# A minibinder against a DUF86 domain-containing protein

A methionine sits on a helix in the middle of this site, a flexible, nonpolar side chain with several acidic residues around it. It belongs to the target, a DUF86 domain-containing protein from Burkholderiaceae. The binder is a helical minibinder of 78 residues.

Target sequence: MKGKEQRLPDYLGHMVEAIDRIGAYVGPMDKAGFVANMLVVDAVIRNIEVIGEASNKVRKHHRAFADEHPEVPWQGCYEMRSVVAHDYFKVDLDIVWETIKNDLPGMRRDVQALLDRLAREQGAAAPSSQGTGD

Starting binder sequence: SLTNAQNFMLNLFKHMAETLVNVGKLTEDEVLEIMRGKFRAFMDKNAGRMSDADKAEARSKFSDIEDDIIEGYRKKRQ

This is the structural model for those sequences.
């Protein structure tokens, strides 16, 4: 398929959406409430995997962009899977909680800023957005 | 100081090391070798964007991880 350059905003959007879902699922829970609720834990882990897959797609298919923006831990997001996966490790709920509280809010801000910048660059490159200038 | 992305990776290394020690399928030397390889790759990727103070901070945090590995195996012998 063509359009790998056109898919960068999709991958960034997937990251933001997954972070927002995690926030919604966890809500006002404290750590004790989180670790006791396996439905929420499983849903959060699934979305950490979504973030990791999207990050890896950026790193592999948009390498220059990823290298230009090291404020996002592209490789680390993908490697987080191995820390939450089961074949080599048990699920590490401490790092999951730390990620939710300490890392995801800043990551969302940084990824959203990149997404917004891409939208401005696309608008600036087009003679008229949405075809309304025809 | 270290960026958020750099701190995330170092914290990830800490938890990886703790898990490898707790699972008990590897020796102390094997866990140290794995984690040193990961830290070397981290530094190779990041050192060009780090001050000398940042490098020292990263090495200090990794030294703490190595110490935790060694202590983890000492406790298993008790």
């Amino acid at each position: 398929m063509k359009g790998k350059e056109q898919r960068l905003p999709d991958y960034l959007g997937h990251m933001v959406e997954a972070i927002d879902r995690i926030g919604a699922y966890v809500g006002p829970m404290d750590k004790a409430g989180f670790v006791a609720n396996m439905l929420v834990v499983d849903a959060v882990i699934r979305n950490i995997e979504v973030i990791g897959e999207a990050s890896n797609k950026v790193r592999k298919h948009h390498r220059a962009f990823a290298d230009e923006h090291p404020e996002v831990p592209w490789q680390g997001c993908y490697e987080m899977r191995s820390v939450v996966a089961h074949d080599y490790f048990k699920v590490d709920l401490d790092i999951v909680w730390e990620t939710i509280k300490n890392d995801l809010p800043g990551m969302r801000r940084d990824v959203q800023a990149l997404l917004d910048r891409l939208a401005r660059e696309q608008g600036a490159a087009a003679p008229s957005s949405q075809g309304t200038g025809d | 100081s270290l960026t958020n992305a750099q701190n995330f990776m170092l914290n990830l290394f800490k938890h990886m090391a703790e898990t490898l020690v707790n699972v008990g399928k590897l020796t102390e030397d094997e866990v140290l070798e794995i984690m040193r390889g990961k830290f070397r790759a981290f530094m190779d990727k990041n050192a060009g964007r780090m001050s000398d103070a940042d490098k020292a901070e990263a090495r200090s945090k990794f030294s703490d991880i190595e110490d935790d590995i060694i202590e983890g195996y000492r406790k298993k012998r008790q």

All structures and outcomes here are computed: each verdict comes from a predicted interface, not from an assay. Every trial makes an edit to the reference, the best design so far, and is judged against it.

At the start, the binder meets the target mainly through helix 1. Binder L12 rests on the methionine, target M80, while binder F8 lies against target P73, G76 and D103. Farther along, binder T19 and L20 touch target F89.

## The middle of helix 1

Trial 1 is H15L, which is predicted to be highly beneficial for binding to the target. The histidine hydrogen-bonds to target D92 and E98 and lies against D94, I95 and E98. Leucine gives up those hydrogen bonds, stays in touch with target D92 and I95, and reaches M80 and V83.

The whole binder shifts as well. Its F8 gains target C77, M80 and T99, its N11 loses a hydrogen bond to target E98, and its L12 leaves target V83 and I95. Better burial of the nonpolar surface around the methionine probably outweighs the lost polar contacts. H15L is carried forward.

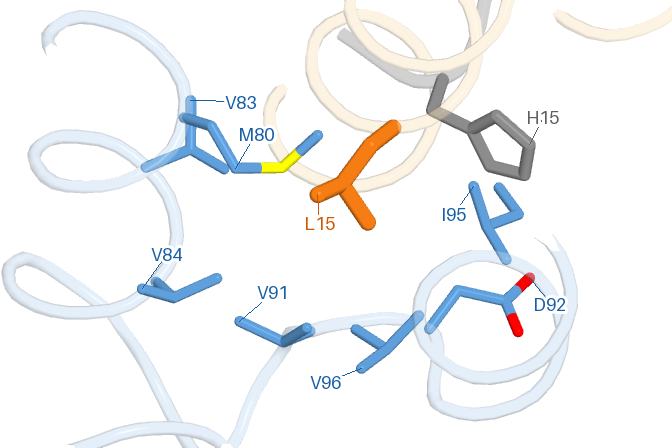
H15L, with the old side chain in gray, the new one in orange, and target residues including M80, V83, D92 and I95 in blue. Dashes in these pictures mark polar contacts in a single prediction; the text goes by what most predictions agree on, which may be fewer bonds.

In trial 2, the L12R variant shows greatly reduced predicted binding. In the reference, binder L12 lies across target G76, E79 and M80. With arginine, the binder cannot be placed reliably, so there are no new contacts to read. A long, charged side chain is presumably a poor replacement for leucine over a glycine and a methionine, even with a glutamate nearby. L12 stays.

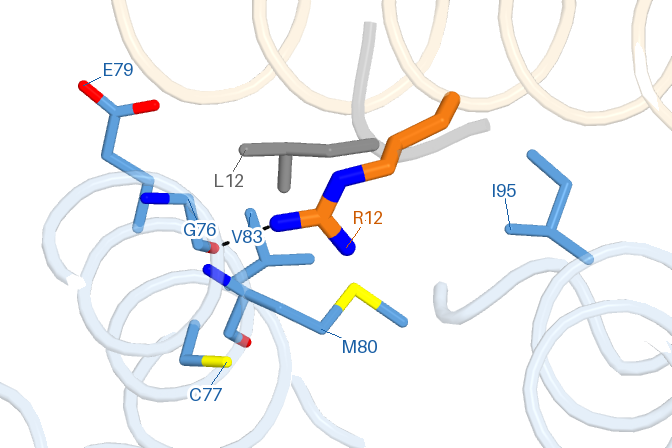
L12R near target G76, E79, M80 and V83.

## Helix 2 and the rim of the site

Trial 3 makes K38T, and the modelled complex seems far more loosely bound. Binder K38, on helix 2, only grazes target E79, and the threonine variant has no dependable binding arrangement. So light a contact does not explain so large a loss. The lysine's charge may suit this acidic surface, or a β-branched threonine may unsettle the helix, but both are guesses. The reference keeps K38.

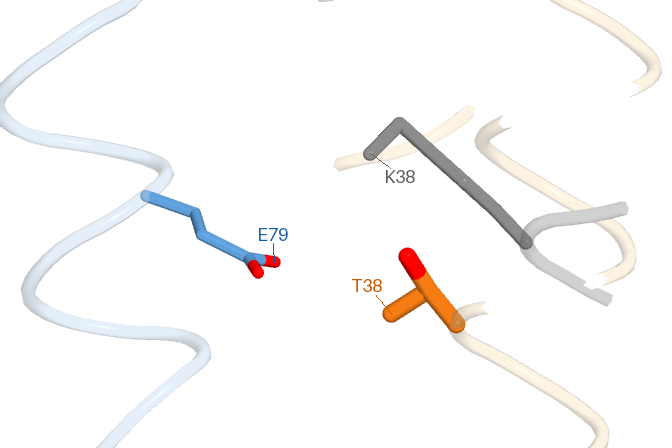
K38T beside target E79.

Trial 4, V23L, is expected to be inconsequential for binding. Binder V23 sits toward the far end of helix 1 and just brushes target D87 and K90. Leucine is longer but touches the same residues just as lightly, so it apparently buries little extra surface. The edit is not kept.

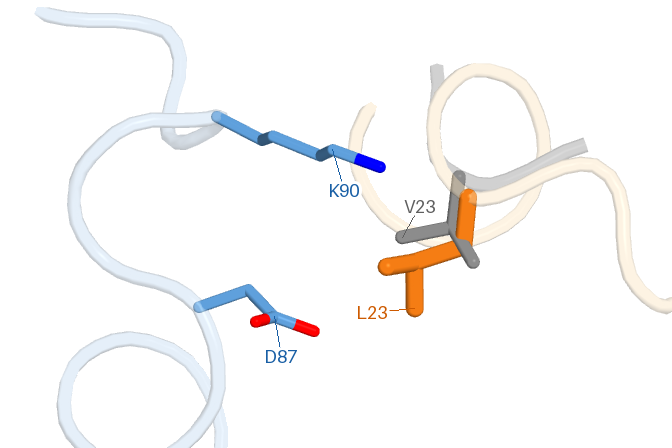
V23L beside target D87 and K90.

## The face over target M80 and I95

In trial 5, the L15W variant shows sharply reduced binding in the prediction. Binder L15 contacts target M80, V83, D92 and I95. Tryptophan holds on to M80 and I95 but exchanges V83 and D92 for target V84 and V96. Its new neighbours are nonpolar, so the difficulty is probably shape: a broad, rigid indole may not let the helix sit as it does with leucine. L15 stays.

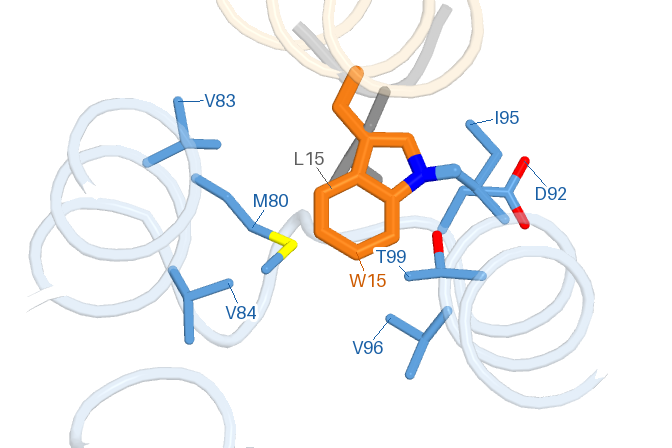
L15W among target M80, V83, V84, I95 and V96.

With L12N in trial 6, the predicted complex seems much more loosely bound. Leucine covers target G76, E79 and M80, whereas the asparagine variant yields no placement firm enough to inspect. Asparagine resembles leucine in shape but ends in a polar amide, which is costly to take out of water. This suggests that nonpolar character matters at binder position 12. The reference is unchanged.

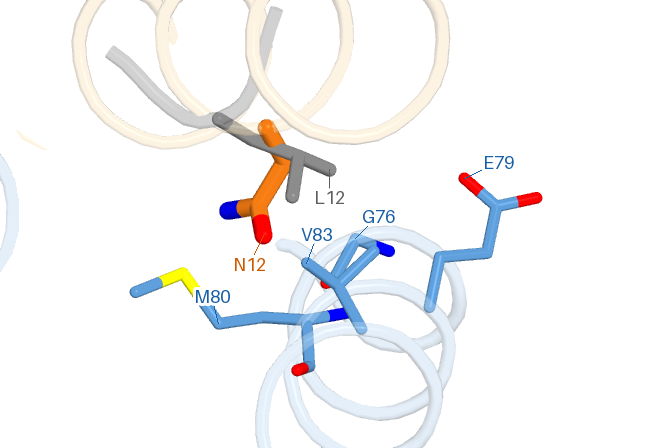
L12N near target G76, E79, M80 and V83.

## The flank along target D92 to D103

Trial 7 is N11T, computed to be strongly beneficial for binding. Binder N11, on helix 1, hydrogen-bonds to target D103. Threonine preserves that bond and also rests against target T99. It offers both a hydroxyl and a methyl group, so the likely advantage is added packing with no loss of the polar partner. Binder L15 also loses its contact with target D92. N11T joins H15L in the reference.

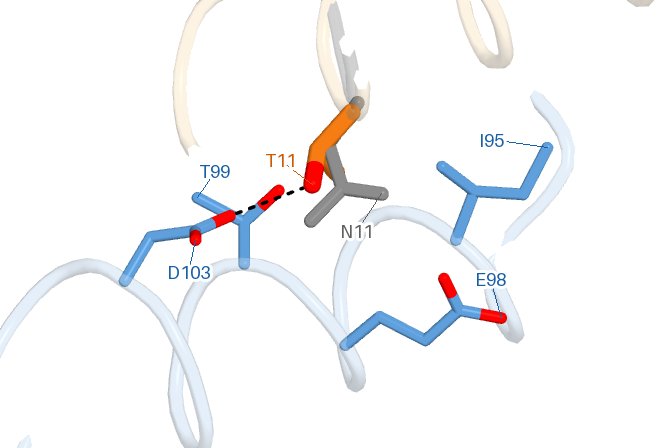
N11T near target I95, E98, T99 and D103.

In trial 8, the E18S variant shows improved predicted binding. Binder E18, on helix 1, leans on target I95 but holds its negative charge close to that of target D92. The small, neutral serine only skims both residues. Relief of the repulsion seems to be worth more than the packing given up. E18S is carried forward, making the reference N11T/H15L/E18S.

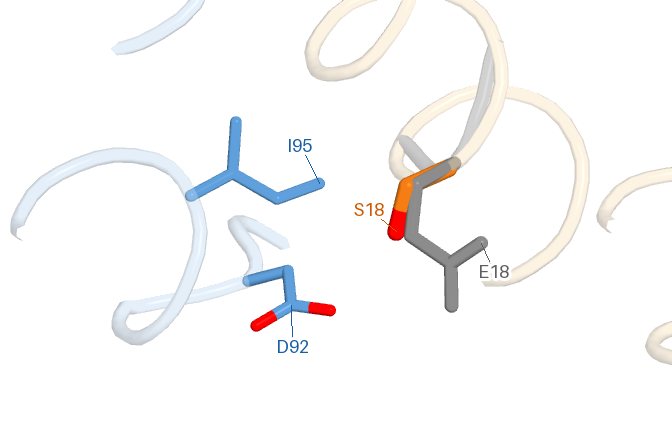
E18S beside target D92 and I95.

## The contact at target E79, and binder helix 3

Trial 9 makes L12K, and the modelled complex seems more loosely bound. Lysine keeps leucine's contacts with target G76, E79 and M80 and adds a salt bridge to E79, while binder M16 loses its hold on that glutamate. The ion pair apparently does not repay the cost of trading a branched hydrocarbon for a charged chain beside target M80. The reference keeps L12.

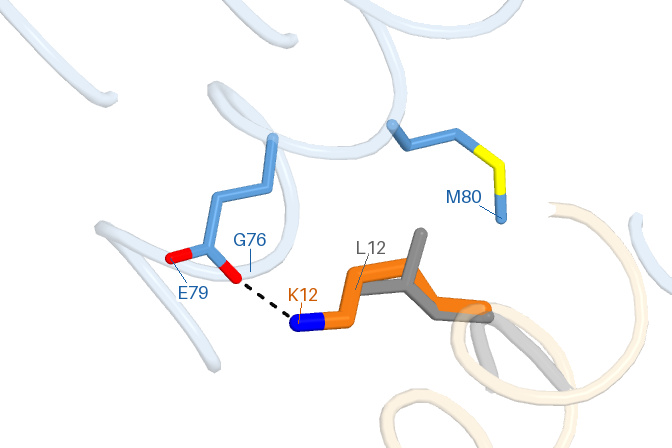
L12K against target G76, E79 and M80.

Trial 10, A53S, is predicted to make no real difference to binding. Binder position 53 lies on helix 3, where neither alanine nor serine has a lasting contact with the target. The added hydroxyl has no partner across the interface, and the edit is not kept.

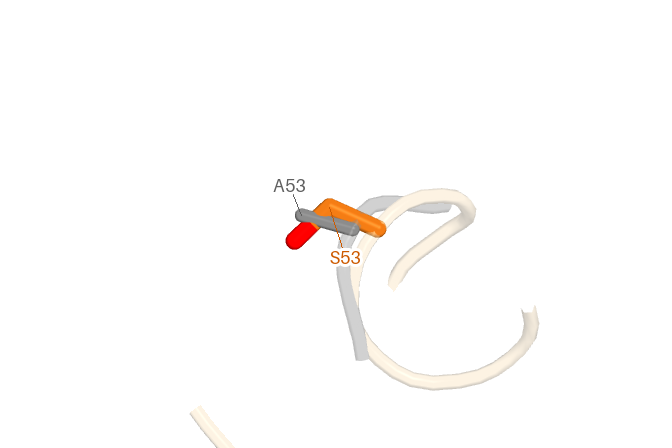
A53S, with no target residue close enough to be drawn.

## The stretch from target M80 to K90

In trial 11, the V23E variant shows essentially unchanged computed binding. In the current reference, binder V23 rests against target D87 and K90. Glutamate loses that packing and brings its charge near the similarly charged D87, and binder T19 also parts from that aspartate. Repulsion may matter little here because a side chain at the rim can stay surrounded by water. V23 stays.

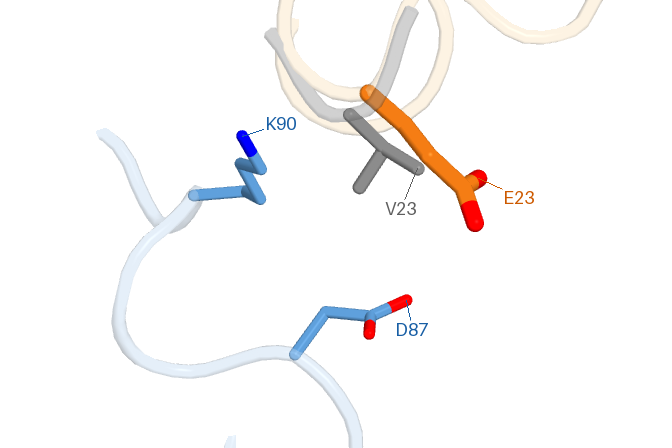
V23E beside target D87 and K90.

With V23K in trial 12, the predicted complex seems about as tightly bound. Lysine retains valine's contacts with target D87 and K90 and forms a salt bridge with D87. An exposed ion pair often gains little over the hydration it replaces, which may be the case here. The reference is unchanged.

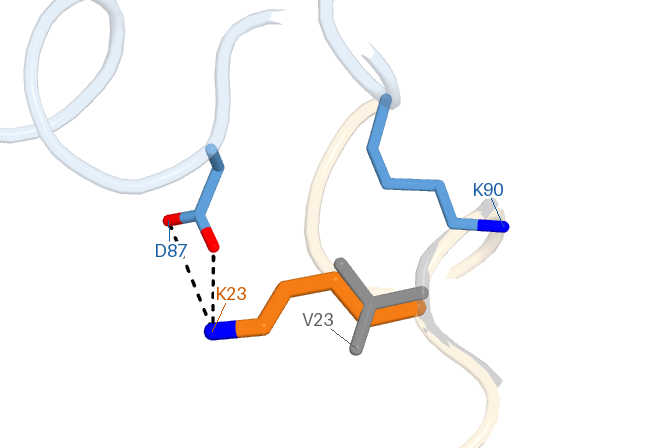
V23K beside target D87 and K90.

Trial 13 is L15Y, which is predicted to be very harmful to binding. Tyrosine keeps leucine's contacts with target M80, V83 and I95, adds V84 and V96, and hydrogen-bonds to target T99 and the backbone of V96. Its neighbours lose out, however: binder T11 leaves target T99, and binder T19 leaves target V83 and D87. As with tryptophan, a large ring reaches V84 and V96, plausibly at the expense of how the helix as a whole fits. L15 stays.

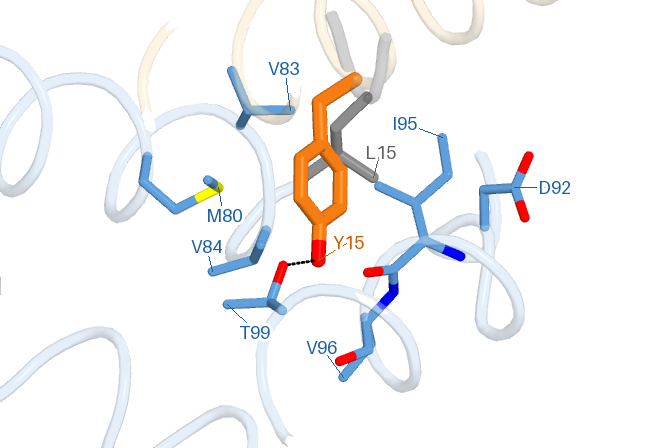
L15Y among target M80, V83, V84, I95, V96 and T99.

In trial 14, the V23Q variant shows about the same modelled binding as the reference. Glutamine keeps valine's contact with target K90 but not with D87, and binder T19 loses target D87 too. As the glutamate variant also suggests, packing against this aspartate seems to contribute little. The edit is not kept.

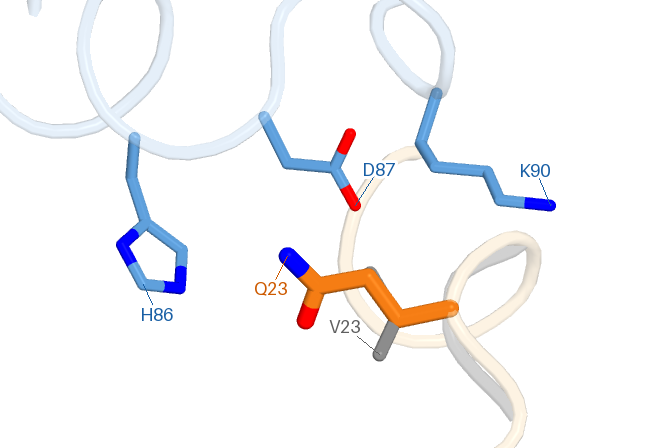
V23Q near target H86, D87 and K90.

Trial 15 makes V23D, and the computed complex seems roughly as tightly bound. Where valine touches target D87 and K90, aspartate touches K90 and forms a salt bridge with it, while binder N22 loses its packing on that lysine. Pairing with either of the target's charges at this rim thus brings no clear predicted gain. The reference keeps V23.

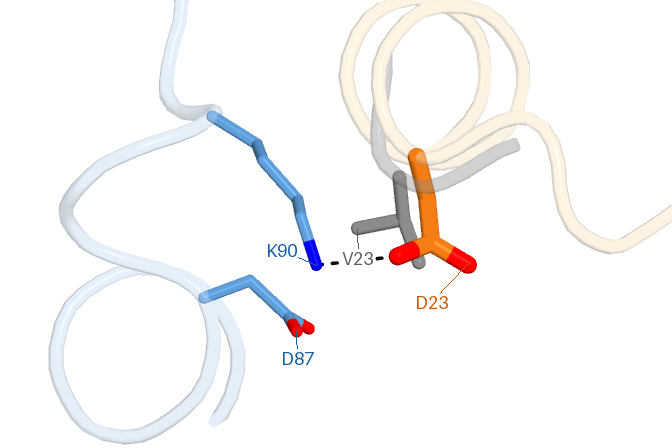
V23D beside target D87 and K90.

Trial 16 applies L12N to the current reference, and the edit is predicted to be harmful to binding. Asparagine stays on target M80 and hydrogen-bonds to the backbone of G76, but leucine's packing on G76 and E79 is gone, and binder M16 also leaves target E79. The hydrogen bond apparently cannot replace the nonpolar cover. Unlike in trial 6, the binder can still be placed and the loss is smaller, perhaps because N11T/E18S now helps to hold it. L12 stays.

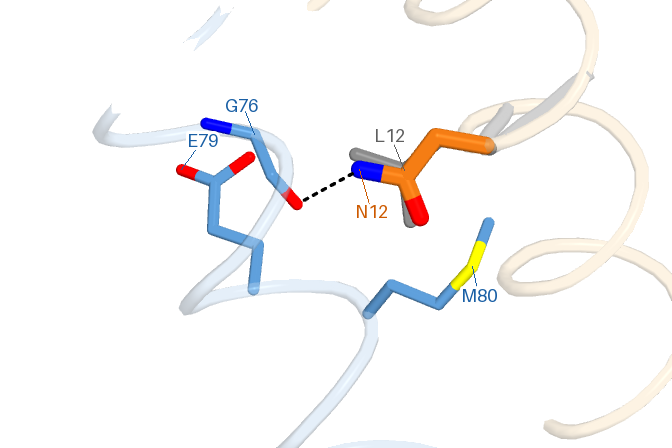
L12N against target G76, E79 and M80.

## The interface as a whole

The best design is N11T/H15L/E18S. It is predicted to bind far better than the start, and its interface is modelled with confidence.

Final binder sequence: SLTNAQNFMLTLFKLMASTLVNVGKLTEDEVLEIMRGKFRAFMDKNAGRMSDADKAEARSKFSDIEDDIIEGYRKKRQ

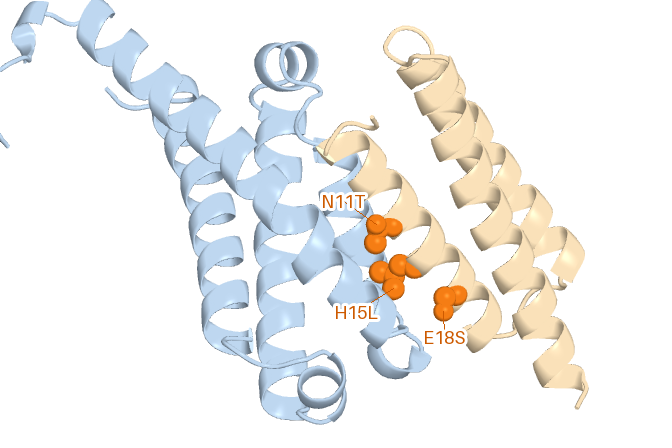
The whole final complex, with the target in pale blue, the binder in pale orange, and the side chains of N11T/H15L/E18S as orange spheres.

The predictions favor a helix that lays a nonpolar face over target G76, M80, V83 and I95. Leucine is the best residue tried at both binder positions 12 and 15. At 12, charged and polar replacements fare worse even when they make a salt bridge or hydrogen bond. At 15, histidine, tryptophan and tyrosine all fall far behind. Binder F8 and M16 extend this face, while binder N4 hydrogen-bonds to target D110 and binder K14 pairs with target E98, though no trial tests those positions.

Along the flank, the predictions favor small polar side chains: threonine at binder position 11, touching target T99 while bonding to D103, and serine in place of an acid at position 18, near target D92. Lysine is much preferred to threonine at binder position 38, for reasons the contacts leave open. Binder positions 23 and 53 tolerate every edit tried. The things to avoid, on these predictions, are polarity at binder position 12, rings at 15, negative charge at 18, and any new polar bond that comes at the cost of the nonpolar fit around target M80.